Interviewer: The target is the lipid A acylation enzyme PagP from Ferrimonas: MGRAQVGALCVLMVAGTAHANDEWHHQIRFGGWSQHLEDEPFEDSPSYNETHQSIGYYYRINQCHGSERWYCQVGGSYLKDSFDNDMYAVSWSWNYPFNDYVAAGIVLGVANRTIAEYQDEIFQGTDRKWLPVFAPKLEFSYRRFSVGLAIFPQVDYLEENGSREYKIGKPTLFWDLAIAF

The starting minibinder is: GKEELYDLLQELLDMVKNGEDDPLKIFEMVFKLFAKVAKVADSGELSEDEAEEILAYIMATVARYSYILSKRR

Here is the predicted structure of the unmutated complex.
């Protein structure tokens, strides 16, 4: 820690603490809204749920891996997935703050969620799976308040003539709100 | 300045009142508002407390309508 930071902070903290995001280690994220960039694959497909009613808690680890700038977050969330079923996720992210307002990062994790199952292009229902989570993200912040945008691959499960495969479609855009404390 | 911020805020309120259900249009407006609040606060036209109050209001407004927005399709 810099020597000048200790001595000057009593006076400057009132004016400058508004920009010190690294002092708030706890974060609640909520909302969760998405835009699926690919339409439902078949005529009988259910409509995607795009209001996820999410709630999550994350803990910020400053100087992640010894880096001066990178910070990490670890946490978990509950939401309704794209088929309006319960989803549970735990994740880790690596984040780089370009300035006091903008950070970019990558989320890795695992989720218990559902995907649509199709047999010969006919919707069969949803199937619950453990799936990896991977999402690049952007975070815009002012003091303790944030809005985030993440990009998730869309995954469906297809079965045709006994063959089974996961289809990766156009991405789903996801955004949410956050408050740190 | 401040006038542009309040115009943008009114635009968000109108979008919600009119039942806008496109999540990306709402995200774009929220992002513009966050950016504008930060800019106006940095210029000194808003105190940090005022800026936080406005952001809290924006977040509460969007959160209250989140479920309703998806069900209007």
């Amino acid at each position: 820690m810099g020597r000048a930071q200790v001595g000057a902070l009593c006076v400057l903290m009132v004016a400058g603490t508004a920009h010190a995001n690294d002092e708030w280690h706890h974060q609640i994220r909520f909302g969760g809204w998405s835009q699926h960039l690919e339409d439902e694959p078949f005529e009988d497909s259910p409509s995607y749920n795009e209001t996820h009613q999410s709630i999550g808690y994350y803990y910020r680890i400053n100087q992640c891996h010894g880096s001066e700038r990178w910070y990490c977050q670890v946490g978990g969330s509950y939401l309704k997935d794209s088929f309006d079923n319960d989803m549970y996720a735990v994740s880790w992210s690596w984040n780089y703050p370009f300035n006091d307002y903008v950070a970019a990062g990558i989320v890795l994790g695992v989720a218990n969620r559902t995907i649509a199952e199709y047999q010969d292009e006919i919707f069969q229902g949803t199937d619950r799976k453990w799936l990896p989570v991977f999402a690049p993200k952007l975070e815009f912040s002012y003091r303790r308040f944030s809005v985030g945008l993440a990009i998730f691959p869309q995954v469906d499960y297809l079965e045709e003539n006994g063959s089974r495969e996961y289809k990766i479609g156009k991405p789903t855009l996801f955004w949410d709100l956050a408050i740190a404390f | 300045g401040k006038e542009e911020l309040y115009d943008l805020l009114q635009e968000l309120l109108d979008m919600v009142k009119n039942g806008e259900d496109d999540p990306l249009k709402i995200f774009e407006m929220v992002f513009k508002l966050f950016a504008k609040v930060a800019k106006v606060a940095d210029s000194g036209e808003l105190s940090e407390d005022e800026a936080e109050e406005i952001l809290a209001y924006i977040m509460a407004t969007v959160a209250r309508y989140s479920y309703i927005l998806s069900k209007r399709r």

Where do they meet?

Designer: Binder helices 2 and 3 lie across the target's strands, covering a hydrophobic surface that includes Phe140, Tyr142, Phe145, Val147 and Trp175. The target's Arg143 and Arg144 sit in a loop at one end, and its polar Thr51, Gln53 and Asp84 at the other. Every structure and outcome here is a computed prediction, not a laboratory measurement. Each trial is compared with the parent, the best design so far, and its mutations are kept only if predicted binding improves.

Interviewer: The first trial is A41E with E48Y. What do those positions touch?

Designer: Binder Ala41 rests on target Tyr142, and Glu48 forms a salt bridge with target Arg143. The variant is predicted to bind far worse. It has no reliable pose, so the lost charge pairing is only a possible cause.

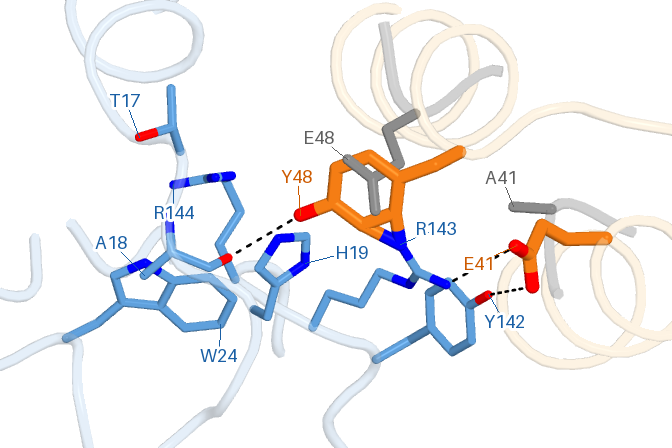
E48Y and A41E near target Tyr142, Arg143 and Arg144, with old side chains gray, new ones orange and target residues blue. Only one of the repeated predictions is pictured each time, with dashes for its possible hydrogen bonds; some don't hold up in repeat predictions, and the text doesn't count them.

Interviewer: What about A35V with E48F?

Designer: Binder Ala35 has no steady contact, while Glu48 holds that salt bridge. Predicted binding is greatly reduced. Val35 stays clear of the target, and Phe48 lies against target Arg143 but cannot complement its charge, which is the likely cost.

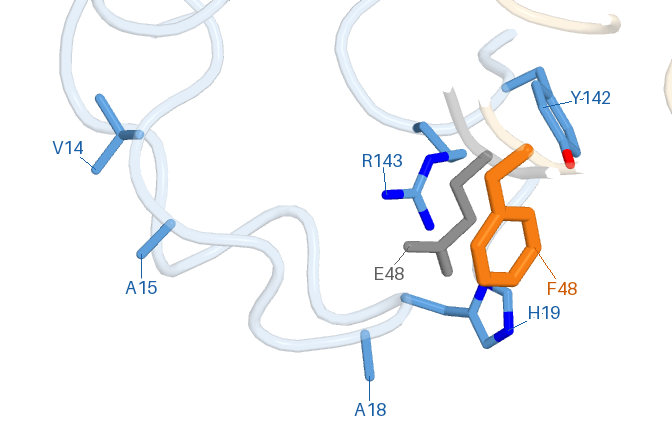
E48F beside target Tyr142 and Arg143.

Interviewer: And A35G with Y67Q?

Designer: Neither binder Ala35 nor Tyr67 touches the target consistently. Predicted binding is essentially unchanged. Their replacements make no lasting contact either, so these positions probably contribute little.

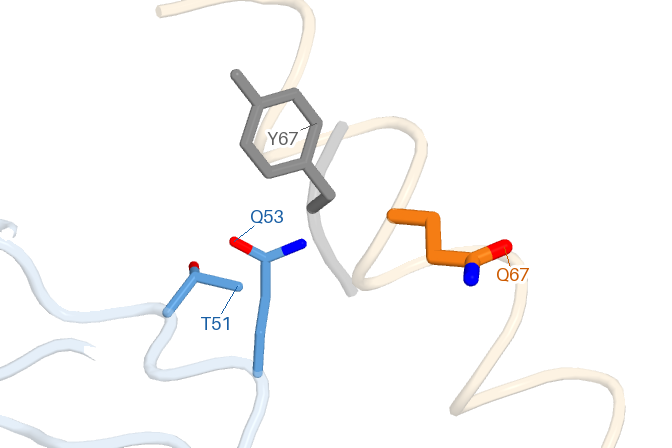
Y67Q near target Thr51 and Gln53.

Interviewer: How does A35I with S70N fare?

Designer: Binder Ala35 is unengaged, and Ser70, late in helix 3, touches target Thr51. The variant is predicted to bind about as well as the parent. Ile35 reaches target Phe140 while Asn70 lets go of Thr51, so gain and loss may cancel.

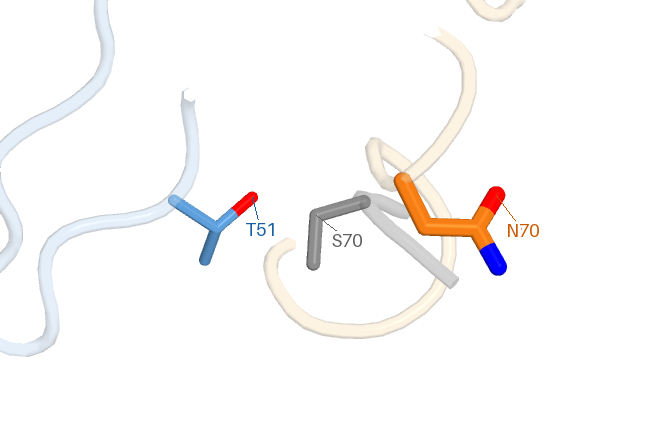
S70N beside target Thr51.

Interviewer: What happens with E52Y and S66F?

Designer: Binder Glu52 forms salt bridges with target Arg143 and Arg144 and touches Phe145; Ser66 meets target Trp33. The pair is computed to be highly unfavorable. No dependable pose emerges, though removing an acid from beside the arginines is a plausible cause.

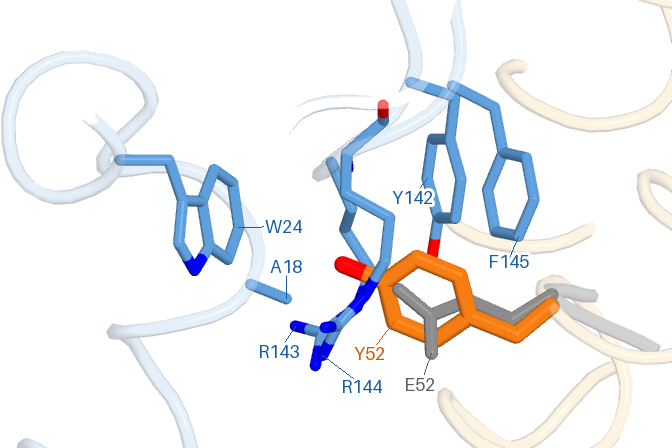
E52Y overlaid on the parent's pose, near target Arg143, Arg144 and Phe145.

Interviewer: And if S66F comes with A51G?

Designer: Binder Ala51 sits against target Tyr142, and Ser66 against target Trp33. Predicted binding is about the same. Gly51 only grazes the tyrosine, while Phe66 contacts target Trp33 and Trp175. Since Phe66 is tolerated here, E52Y is the likelier problem in the previous trial.

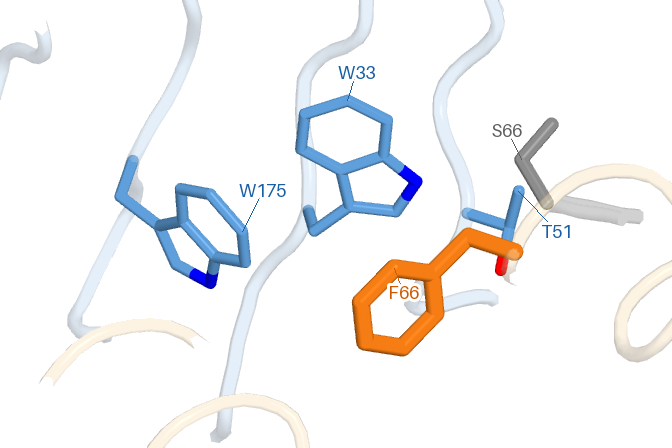
S66F beside target Trp33 and Trp175.

Interviewer: What do P23L and F31L do in helix 2?

Designer: Binder Pro23 touches target Ser34 and makes a backbone hydrogen bond to Trp175; Phe31 meets target Phe140. The mutations are predicted to strengthen binding, and both enter the parent. Leu23 now lies against target Trp33 and Glu50, and Leu31 against target Phe140 and Val147. The leucines may fit this surface more closely, but neither can be credited alone.

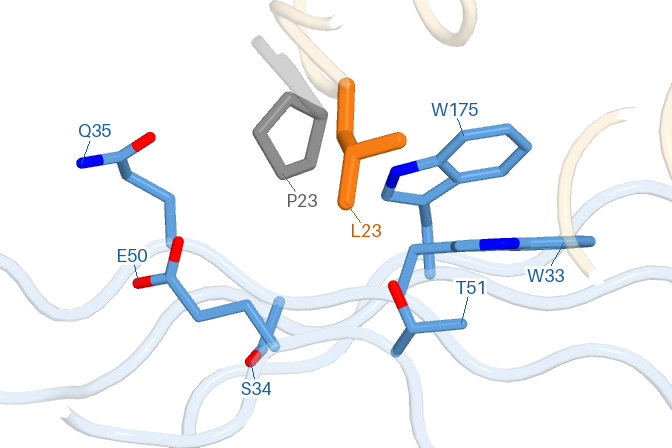
P23L among target Trp33, Ser34, Glu50 and Trp175.

Interviewer: How about F34W with E52S?

Designer: Binder Phe34 lies on target Phe145 and Ser146, and Glu52 pairs with the target's arginines. This variant is expected to be a weaker binder. Trp34 adds packing and hydrogen bonds to the backbone of target Phe140 and Phe145, but Ser52 keeps only the Phe145 contact. The lost salt bridges may outweigh the gains.

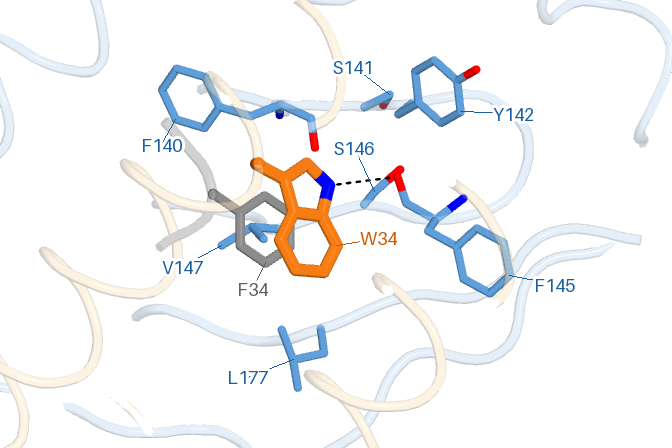
F34W among target Phe140, Phe145, Ser146 and Val147.

Interviewer: And L31M with F34Y?

Designer: Binder Leu31 touches target Phe140 and Val147, next to Phe34 on target Phe145 and Ser146. Predicted binding is sharply reduced. The new residues keep those contacts and Tyr34 adds target Val147, so the contacts do not explain the drop.

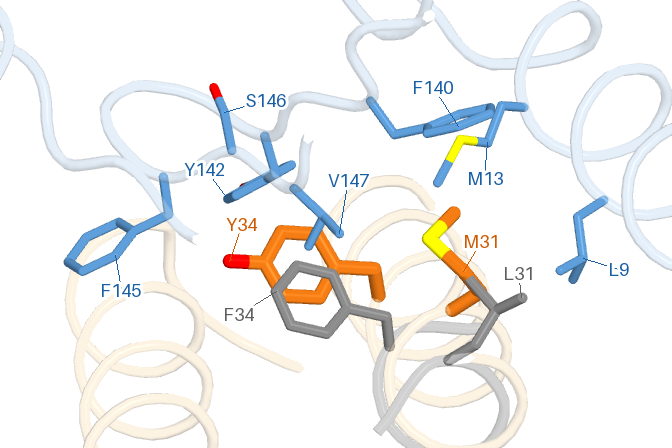
F34Y and L31M near target Phe140, Phe145 and Val147.

Interviewer: What comes of I26F with L55Q?

Designer: Binder Ile26 leans on target Trp175, and Leu55 on target Tyr142 and Phe145. The pair is predicted to weaken binding severely. The pose is uncertain, but a polar amide may suit those aromatic rings poorly, or Phe26 may crowd the tryptophan.

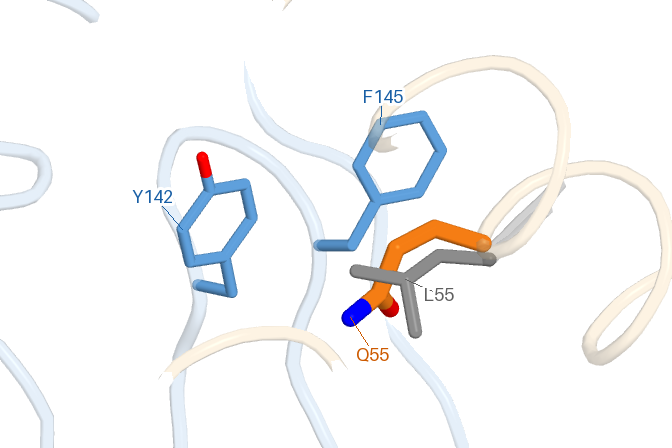
L55Q overlaid on the parent's pose, beside target Tyr142 and Phe145.

Interviewer: And A38K with A51W?

Designer: Both binder alanines touch target Tyr142, and Ala38 also meets target Tyr101. The variant is predicted to bind much worse. It cannot be placed with confidence; perhaps such large side chains have no room around Tyr142.

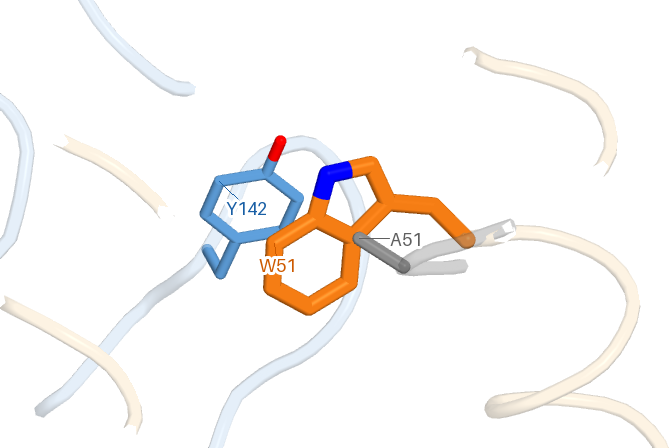
A51W overlaid on the parent's pose, beside target Tyr142.

Interviewer: What about F27M with S70Y?

Designer: Binder Phe27 covers target Val147, Leu149 and Trp175, and Ser70 touches target Thr51. Predicted binding is improved, and this becomes the parent. Met27 settles against target Leu173 and Trp175. Tyr70 contacts target Gln53 and Asp84, hydrogen bonding to the latter, and binder Ser66 gains hydrogen bonds to Gln53. Methionine's flexibility, tyrosine's reach into the polar patch, or both could be responsible.

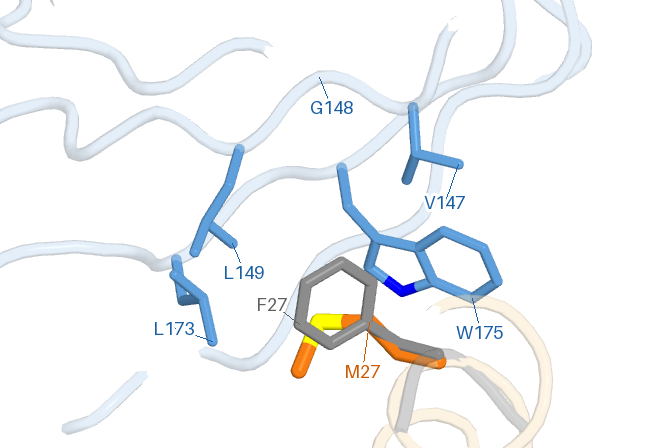
F27M among target Val147, Leu149, Leu173 and Trp175.

Interviewer: How does I26E with E48K compare?

Designer: Binder Ile26 rests on target Trp175, and Glu48 pairs with target Arg143. The change is computed to be strongly unfavorable. Lys48 puts a positive charge beside the arginine, Glu26 puts an acid against the tryptophan, and binder Ser66 loses its bonds to target Gln53. Both mismatches probably contribute.

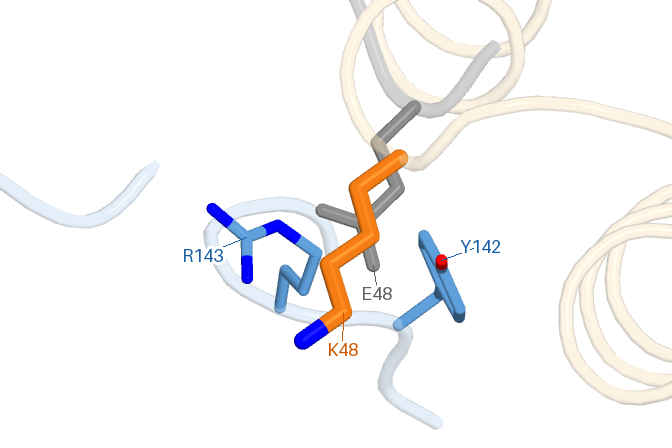
E48K beside target Tyr142 and Arg143.

Interviewer: And L24I with M27A?

Designer: Binder Leu24 touches target Gln35, and Met27 spans target Leu173 and Trp175. The variant is predicted to bind worse. Ile24 keeps its contact, but Ala27 reaches only the tryptophan, suggesting that it is too short. Binder Ser66 again loses its bonds to target Gln53.

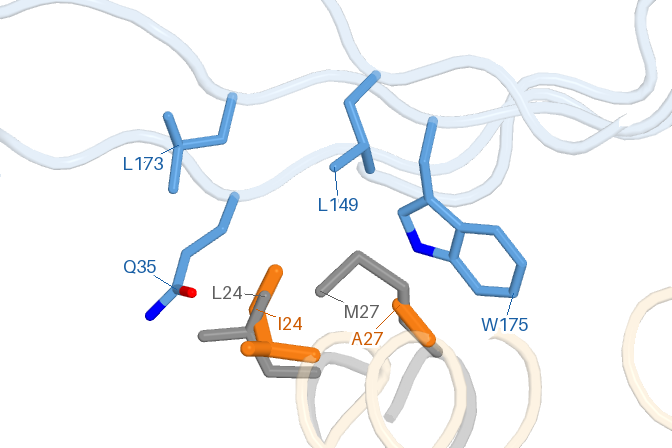
M27A and L24I near target Gln35, Leu173 and Trp175.

Interviewer: What happens with F34L and L55Q?

Designer: In this parent, Phe34 covers target Phe145, Ser146 and Val147, and Leu55 meets target Tyr142 and Phe145. Predicted binding is greatly reduced. Leu34 shifts to target Phe140, Ser141 and Tyr142, while Gln55 retains only Phe145. The central hydrophobic packing probably loosens.

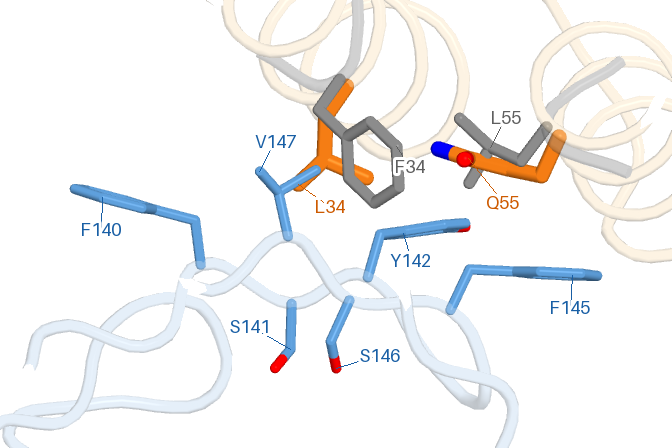
F34L and L55Q near target Phe140, Tyr142 and Phe145.

Interviewer: And Y67N with Y70K?

Designer: Binder Tyr67 just brushes target Gln53, while Tyr70 engages target Gln53 and Asp84. Predicted binding is roughly unchanged. Asn67 remains marginal. Lys70 forms a salt bridge with target Asp84 and hydrogen bonds to Asn49 and the Thr51 backbone, perhaps offset by the loss of binder Ser66's bonds to target Gln53.

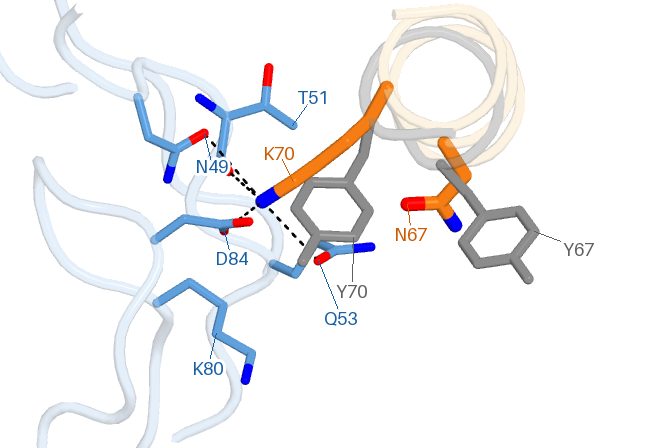
Y70K and Y67N near target Asn49, Thr51, Gln53 and Asp84.

Interviewer: What about F34M with L55F?

Designer: Binder Phe34 and Leu55 both bear on target Phe145 and its neighbors. The variant is expected to be a much weaker binder. Phe55 keeps the leucine's partners, but Met34 leaves Phe145 and picks up target Phe140 and Ser141. Binder Met27, Val30 and Ala41 also lose contacts, suggesting that shape matters here as well as hydrophobicity.

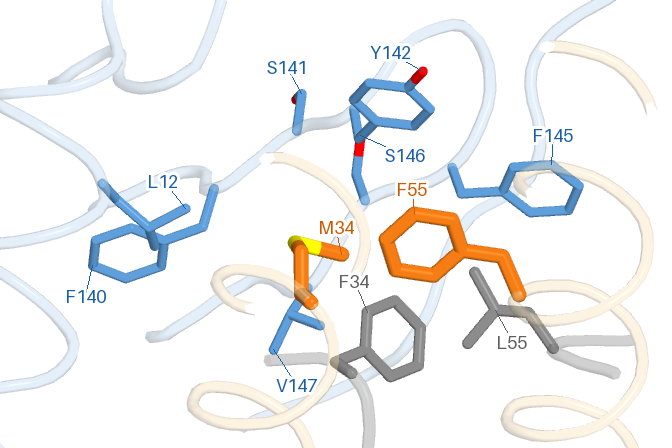
F34M and L55F near target Phe140, Tyr142, Phe145 and Val147.

Interviewer: Which design is best overall?

Designer: The one carrying P23L, F27M, F31L and S70Y. It is predicted to bind far better than the start, with a confidently modelled interface.

Its sequence is: GKEELYDLLQELLDMVKNGEDDLLKIMEMVLKLFAKVAKVADSGELSEDEAEEILAYIMATVARYSYILYKRR

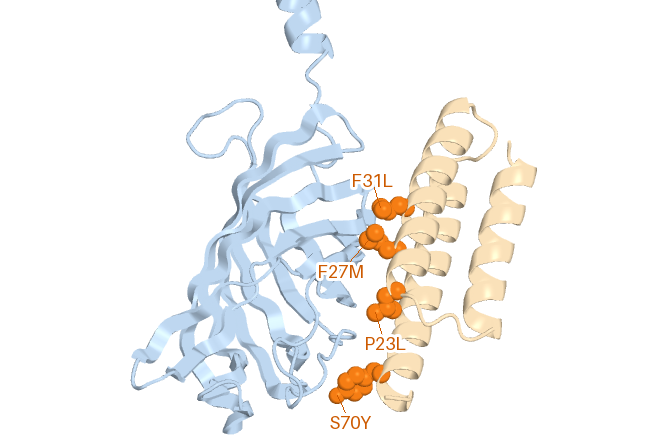
The final complex, with the target pale blue, the binder pale orange and the mutated side chains as orange spheres.

Interviewer: So what does this target want from a binder?

Designer: The mutations come in pairs, so lessons about single positions are inferences. The predictions favor a closely fitted hydrophobic center, with binder Phe34 and Leu55 against target Phe145, and small residues at binder positions 38, 41 and 51 around target Tyr142. Along helix 2 they favor Leu23, Ile26, Met27 and Leu31, nonpolar side chains that cover target Trp33, Trp175, Leu173 and Phe140.

At the edges, they favor acids at binder positions 48 and 52, facing target Arg143 and Arg144, and a long hydrogen bond donor at 70, tyrosine or lysine, reaching target Asp84. Binder positions 35 and 67 appear permissive. The predictions argue against removing or reversing those acidic charges, replacing Phe34 even with another aromatic, putting polar groups at 26 or 55, and crowding target Tyr142.